Researcher: The target is a bacterial plasmid maintenance system killer protein: MIKNFKDKETERLFKTGISKKLPSHIIKTAIRKLDMLDAAYEIKDLEIPPGNRLERLKGNLKEYYSIRINDQYRIIFKFEQGNAYDVQIIDYHK

The starting nanobody, numbered sequentially, is: EVQLVESGGGLVQAGGSLRLSCVASGIDLATTSAAWYRQPPGNERDWVATIAFVSTYYADSVKGRFTVSRDNAKNTLYLQMNSLEPEDTATYYCWDIINRIWGQGTLVTVSS

Here is the predicted structure of the unmutated complex.
Amino acid sequence: MIKNFKDKETERLFKTGISKKLPSHIIKTAIRKLDMLDAAYEIKDLEIPPGNRLERLKGNLKEYYSIRINDQYRIIFKFEQGNAYDVQIIDYHK
Amino acid sequence: EVQLVESGGGLVQAGGSLRLSCVASGIDLATTSAAWYRQPPGNERDWVATIAFVSTYYADSVKGRFTVSRDNAKNTLYLQMNSLEPEDTATYYCWDIINRIWGQGTLVTVSS
Repeated sequence: MIKNFKDKETERLFKTGISKKLPSHIIKTAIRKLDMLDAAYEIKDLEIPPGNRLERLKGNLKEYYSIRINDQYRIIFKFEQGNAYDVQIIDYHK
Repeated sequence: EVQLVESGGGLVQAGGSLRLSCVASGIDLATTSAAWYRQPPGNERDWVATIAFVSTYYADSVKGRFTVSRDNAKNTLYLQMNSLEPEDTATYYCWDIINRIWGQGTLVTVSS
């Protein structure tokens, strides 16, 4: 279950289905991946489908996981006991 | 082929209640997230409520008065509206968030 967001645009997209700042071509996939994150009971649930490319980040973000939207965008988050925190969509390949 | 058809709108006195329905065809509502929006006369469309797979969200102006729900067996989305006020007067639309499909709308008029 998503408990909070790191940024307002990710929150607006998930709650209302509208974003003016995110690219229109990722919107459907981003919402679908956020829905998967909200429904996840444990981190392993996010290994399916394999296109999620679930991974734990390194360095300053070592407490975070990511799932892939496309080659450029990912959703990053912390995950504990069925809950997701600090959820945000990031441009990971600038 | 995907359609959303709203119904249940009408004229109601302030303090009254209405239940709106949105029947989907060509898609399975159990596989999508859906929202209610409303457009007051002469204004832009405003977000009202969302039902995701496991979570529901409401605009501050309707919290505690409106409830969104769905019946997957009937492929229908509902908006229960209680304690209606004249400011709730609008055309109400349902929206398939994932497939980006709007219904045609149903008019709700709340008189004092």

Modeller: The structures and binding changes described here are computed predictions, not experimental observations.

Researcher: Are the binder changes Phe53Leu and Ile98Leu together beneficial, detrimental or neutral?

Modeller: Beneficial, as predicted, and both carry forward. In CDR2, Leu53 keeps phenylalanine's contact with target Asp35 and adds Ala39. In CDR3, Leu98 extends isoleucine's packing on target Ile31 to Lys28 and Arg32. Binder Val54 also gains a backbone hydrogen bond to target Asp38. Leucine may fit this helical surface better, but neither change earns separate credit.

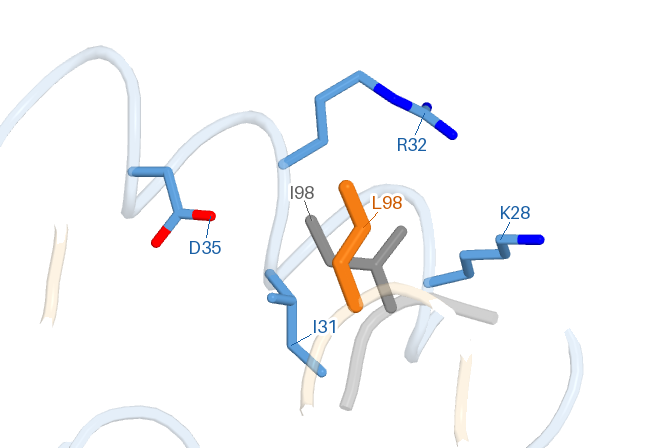
Ile98Leu near target Lys28, Ile31, Arg32 and Asp35, with the old side chain gray, the new orange and target residues blue. Only one of the repeated predictions is pictured each time, with dashes for its possible hydrogen bonds; some don't hold up in repeat predictions, and the text doesn't count them.

Researcher: Where does Thr50Leu land relative to the best design so far?

Modeller: Far below it in predicted binding. Thr50 in CDR2 rests against target Lys15 and hydrogen-bonds to its backbone. Leucine is bulkier and has no hydroxyl, either of which might matter, but the mutant cannot be placed reliably.

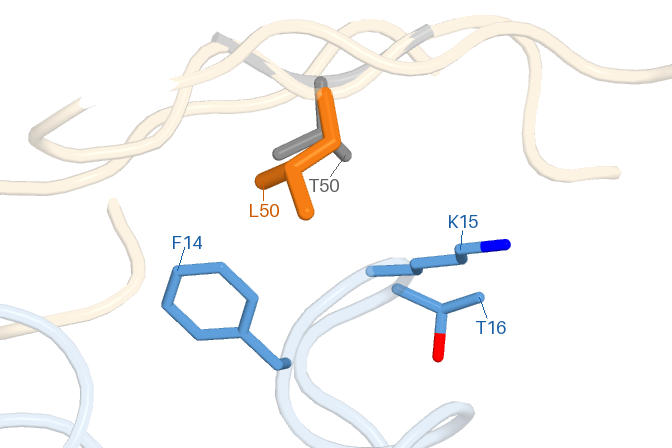
Thr50Leu, overlaid on the earlier design's pose, near target Phe14, Lys15 and Thr16.

Researcher: Is Ser55Asn likely to make the binder stickier?

Modeller: No, it is predicted to be much less sticky. Ser55 in CDR2 hydrogen-bonds to target Asp38 through both backbone and side chain. Asparagine keeps the side-chain bond and touches target Met1, but the backbone bonds from binder positions 54 and 55 disappear. Its bulk may displace the loop.

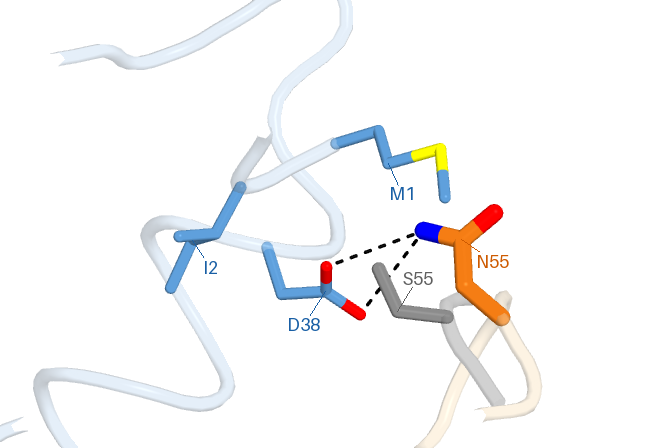
Ser55Asn near target Met1, Ile2 and Asp38.

Researcher: Is Ala52Thr with Ser55Asp a gain, a loss or neutral?

Modeller: A predicted loss. Thr52 in CDR2 touches target Phe14 just as alanine does. Binder Asp55 meets target Met1 but loses serine's bonds to Asp38, and binder Leu53 loses its packing. Repulsion between the aspartates is plausible, though the changes aren't separated.

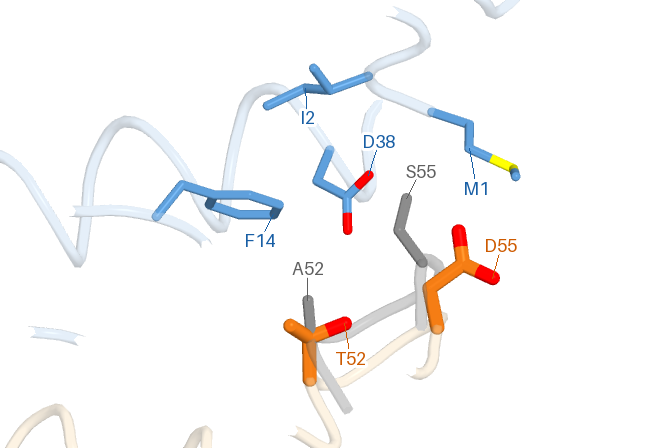
Ser55Asp and Ala52Thr near target Met1, Ile2, Phe14 and Asp38.

Researcher: Is binding impaired by Ser55Lys?

Modeller: Yes, predicted binding is impaired. Despite its complementary charge, lysine forms no salt bridge with target Asp38. It lies against target Met1, and serine's hydrogen bonds vanish. Fit seems to matter more than charge here.

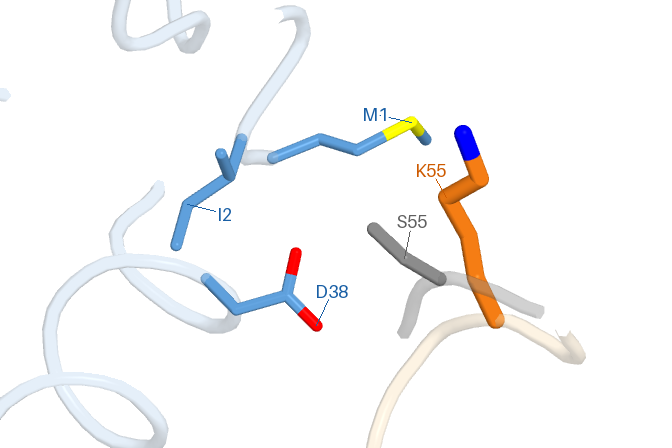
Ser55Lys near target Met1, Ile2 and Asp38.

Researcher: How would you label Ser33Leu, Tyr57Ser and Arg100Leu together?

Modeller: Strongly detrimental, by prediction. Ser33 in CDR1 hydrogen-bonds to target Asp35. Tyr57 in CDR2 bonds to the target's Ile2 backbone and covers Phe14 and Lys15, while Arg100 in CDR3 bonds to the target's Gly17 backbone. No trustworthy arrangement emerges for the mutant, and no single change can be blamed.

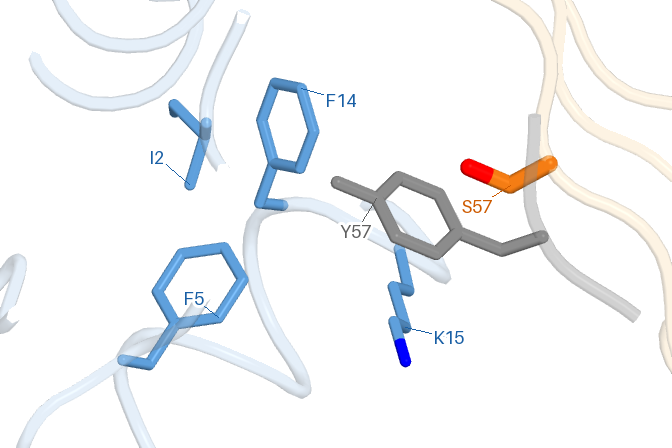
Tyr57Ser near target Ile2, Phe5, Phe14 and Lys15.

Researcher: Where does Trp95Tyr land?

Modeller: On par with the best design so far in predicted binding, so tryptophan stays. Trp95 in CDR3 lies against target Gly17 and Ile18, whereas tyrosine only grazes Thr16. That packing apparently contributes little.

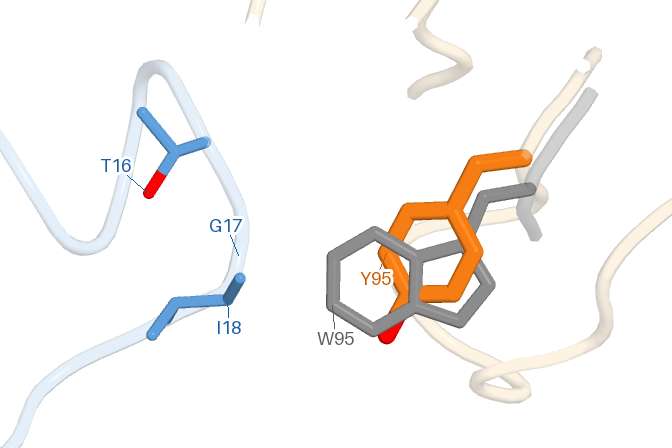
Trp95Tyr near target Thr16, Gly17 and Ile18.

Researcher: Is Thr50Asn likely to make the binder stickier?

Modeller: No, it is expected to be less sticky. Asparagine keeps threonine's contacts with target Lys15 and adds a hydrogen bond to the Phe14 backbone. Binder Trp95 loses its packing, but that seems dispensable, so the contacts don't clearly explain the decline.

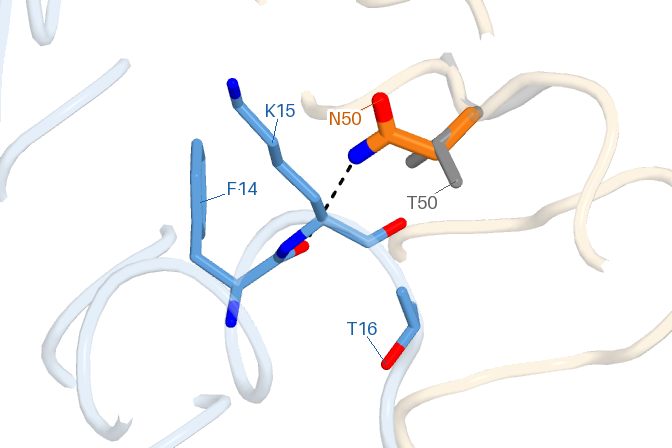
Thr50Asn near target Phe14, Lys15 and Thr16.

Researcher: Gain, loss or neutral for Arg100Thr?

Modeller: A large predicted loss. Arginine's hydrogen bond to the target's Gly17 backbone goes, and threonine merely brushes target Lys28. It is probably too short to reach, and a new backbone bond from binder Leu98 to target Lys28 doesn't compensate.

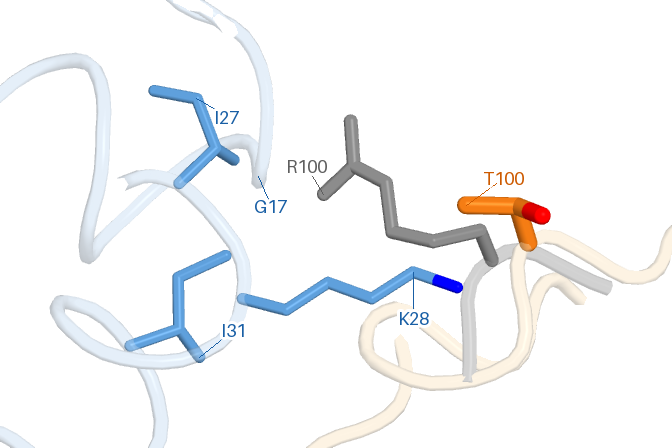
Arg100Thr near target Gly17, Ile27, Lys28 and Ile31.

Researcher: Does Ile97Thr impair binding?

Modeller: Yes, as modelled. Ile97 in CDR3 touches target Gly17 and Ile31. Threonine keeps only the former, and binder Trp95 loses its packing too. A smaller, polar side chain probably suits the target's hydrophobic Ile31 less well.

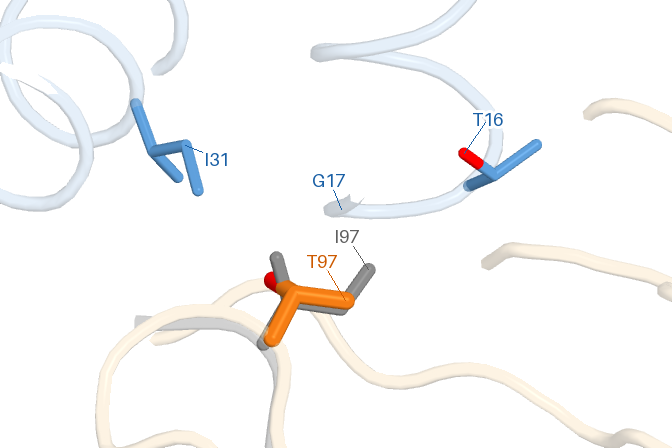
Ile97Thr near target Thr16, Gly17 and Ile31.

Researcher: Is Tyr57Asp beneficial, detrimental or neutral?

Modeller: Strongly detrimental in the prediction. Aspartate forms a salt bridge with target Lys15 but gives up tyrosine's contact with Phe14 and its bond to the Ile2 backbone. Packing on target Ile18 also disappears. The charge pair apparently cannot replace an aromatic ring.

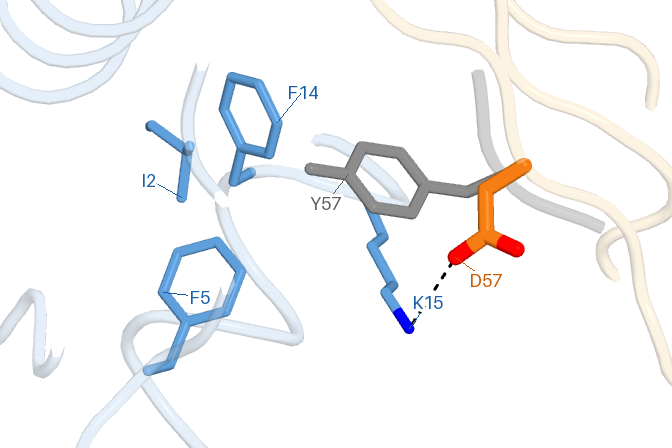
Tyr57Asp near target Ile2, Phe5, Phe14 and Lys15.

Researcher: Where does the mutant with Ala30Gly, Val54Ile and Tyr57Trp land?

Modeller: Above the best design so far in predicted binding, and all three carry forward. Binder Trp57 loses tyrosine's hydrogen bond but spreads across target Ile2 and Phe5 as well as Phe14 and Lys15. Ile54 in CDR2 keeps valine's contacts with target Met1 and Asp38, and CDR1 position 30 has no lasting contact either way. Binder Leu53 gains a backbone bond to target Asp38. The broader ring plausibly helps on this hydrophobic patch, but its effect isn't isolated.

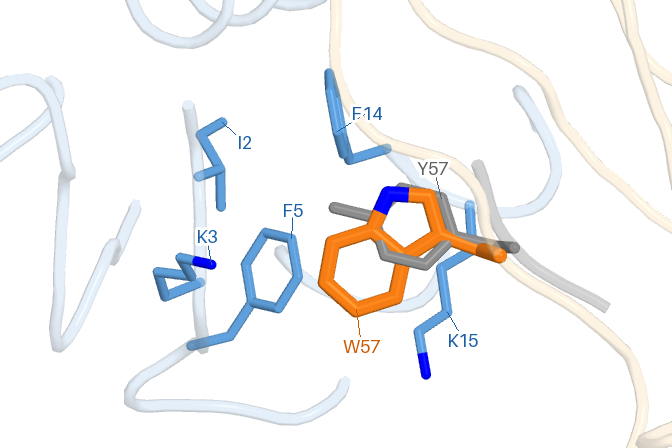
Tyr57Trp near target Ile2, Lys3, Phe5, Phe14 and Lys15.

Researcher: Is Thr50Arg likely to make the binder stickier?

Modeller: No, the prediction is less sticky. Arginine trades threonine's bond to the target's Lys15 backbone for one to Phe14, and adds a salt bridge with target Asp35. Those contacts don't explain the loss, though leucine, asparagine and arginine are all larger than threonine, suggesting limited room.

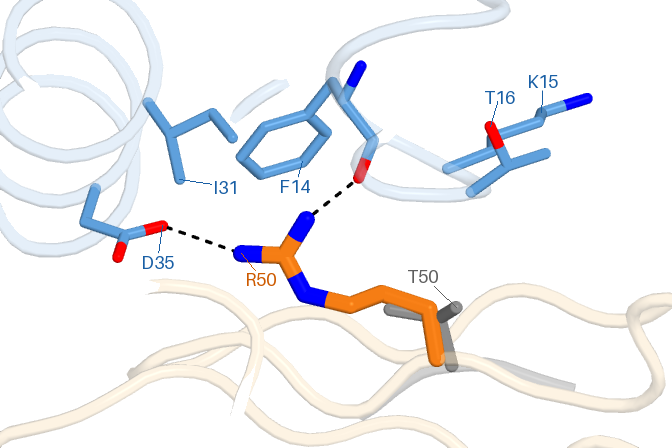
Thr50Arg near target Phe14, Lys15, Thr16, Ile31 and Asp35.

Researcher: Is Ile54Leu with Ser55Ala a gain, a loss or neutral?

Modeller: A computed loss. Binder Leu54 keeps isoleucine's contacts and adds target Ala39. Binder Ala55 retains the backbone bond to target Asp38 but cannot make serine's side-chain bond. The missing hydroxyl is a likely cause, although leucine may contribute.

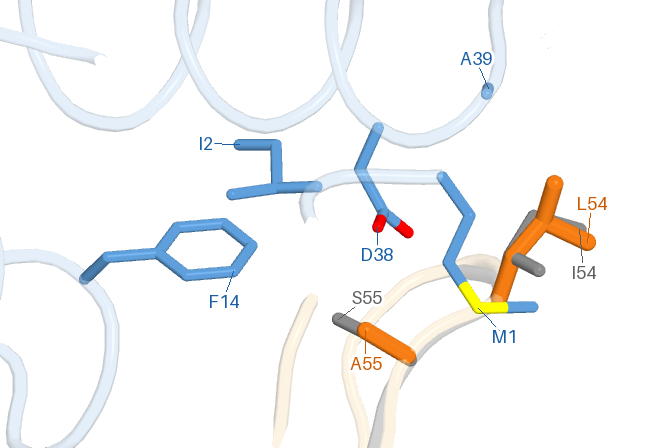
Ile54Leu and Ser55Ala near target Met1, Ile2, Phe14, Asp38 and Ala39.

Researcher: Is binding impaired by Arg100Lys?

Modeller: Not at all: predicted binding is enhanced, and lysine carries forward. Also long and positive, it keeps arginine's bond to the target's Gly17 backbone. Binder Trp57 gains contact with target Lys3, and binder Trp95 and Ile97 engage target Thr16, while framework Tyr37 and Trp47 lose hydrogen bonds. Lysine's smaller tip may let CDR3 settle better.

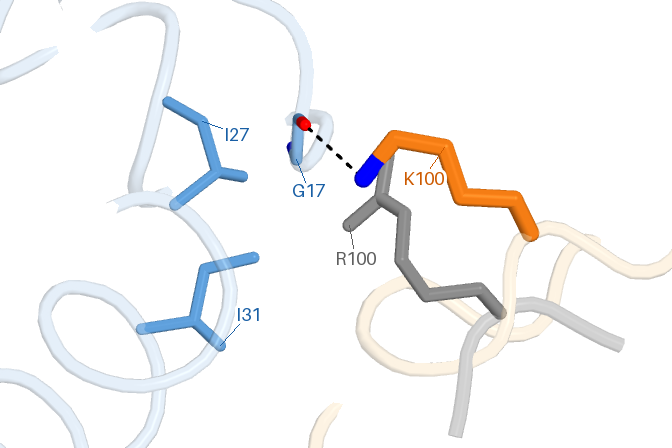
Arg100Lys near target Gly17, Ile27 and Ile31.

Researcher: How would you label Asp28Leu, Ala52Gly and Lys100Arg together?

Modeller: Strongly detrimental to predicted binding. Binder position 28 in CDR1 has no stable contact before or after. Glycine loses Ala52's packing against target Phe14 and may loosen CDR2. Arginine keeps the bond to target Gly17 but undoes a favorable change. Each one's share is unknown.

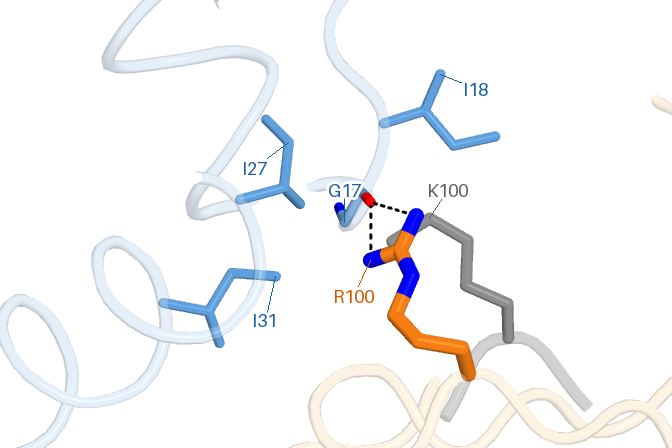
Lys100Arg near target Gly17, Ile18, Ile27 and Ile31.

Researcher: Which design is best overall?

Modeller: The one carrying Ala30Gly, Phe53Leu, Val54Ile, Tyr57Trp, Ile98Leu and Arg100Lys. It has a confidently modelled interface and is predicted to bind far better than the start: EVQLVESGGGLVQAGGSLRLSCVASGIDLGTTSAAWYRQPPGNERDWVATIALISTWYADSVKGRFTVSRDNAKNTLYLQMNSLEPEDTATYYCWDILNKIWGQGTLVTVSS

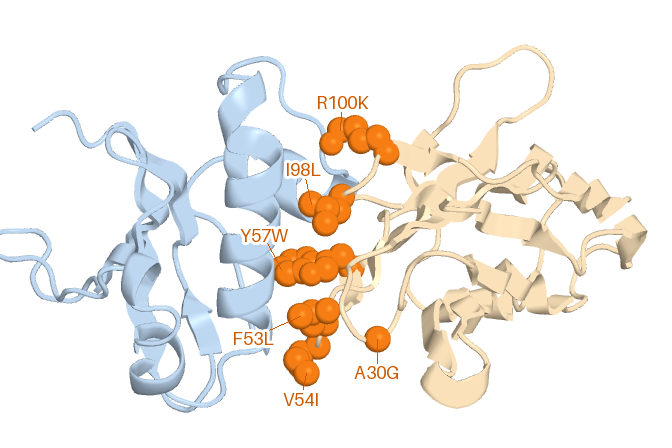
The final complex, with the target pale blue, the binder pale orange and side chains differing from the start as orange spheres.

Researcher: What does this target want from a binder?

Modeller: In CDR2, the predictions favor a small hydrogen-bond donor, Ser55, at target Asp38, with aliphatic Leu53 and Ile54 adding backbone bonds there. They favor a large aromatic at binder position 57 over target Ile2, Phe5, Phe14 and Lys15, with the binder's compact Thr50 and Ala52 alongside.

In CDR3, they favor hydrophobic Ile97 and Leu98 against target Ile31, and a long donor at position 100, preferably lysine, reaching the target's Gly17 backbone. Binder position 95 tolerates tyrosine. Binder Ser33 bonds to target Asp35 and framework Trp47 covers target Lys15 and Thr16, though neither contribution is isolated.

The predictions argue against enlarging binder positions 50 or 55, removing the ring at 57, or putting short polar side chains at 97 or 100. An added salt bridge is no guarantee of better predicted binding.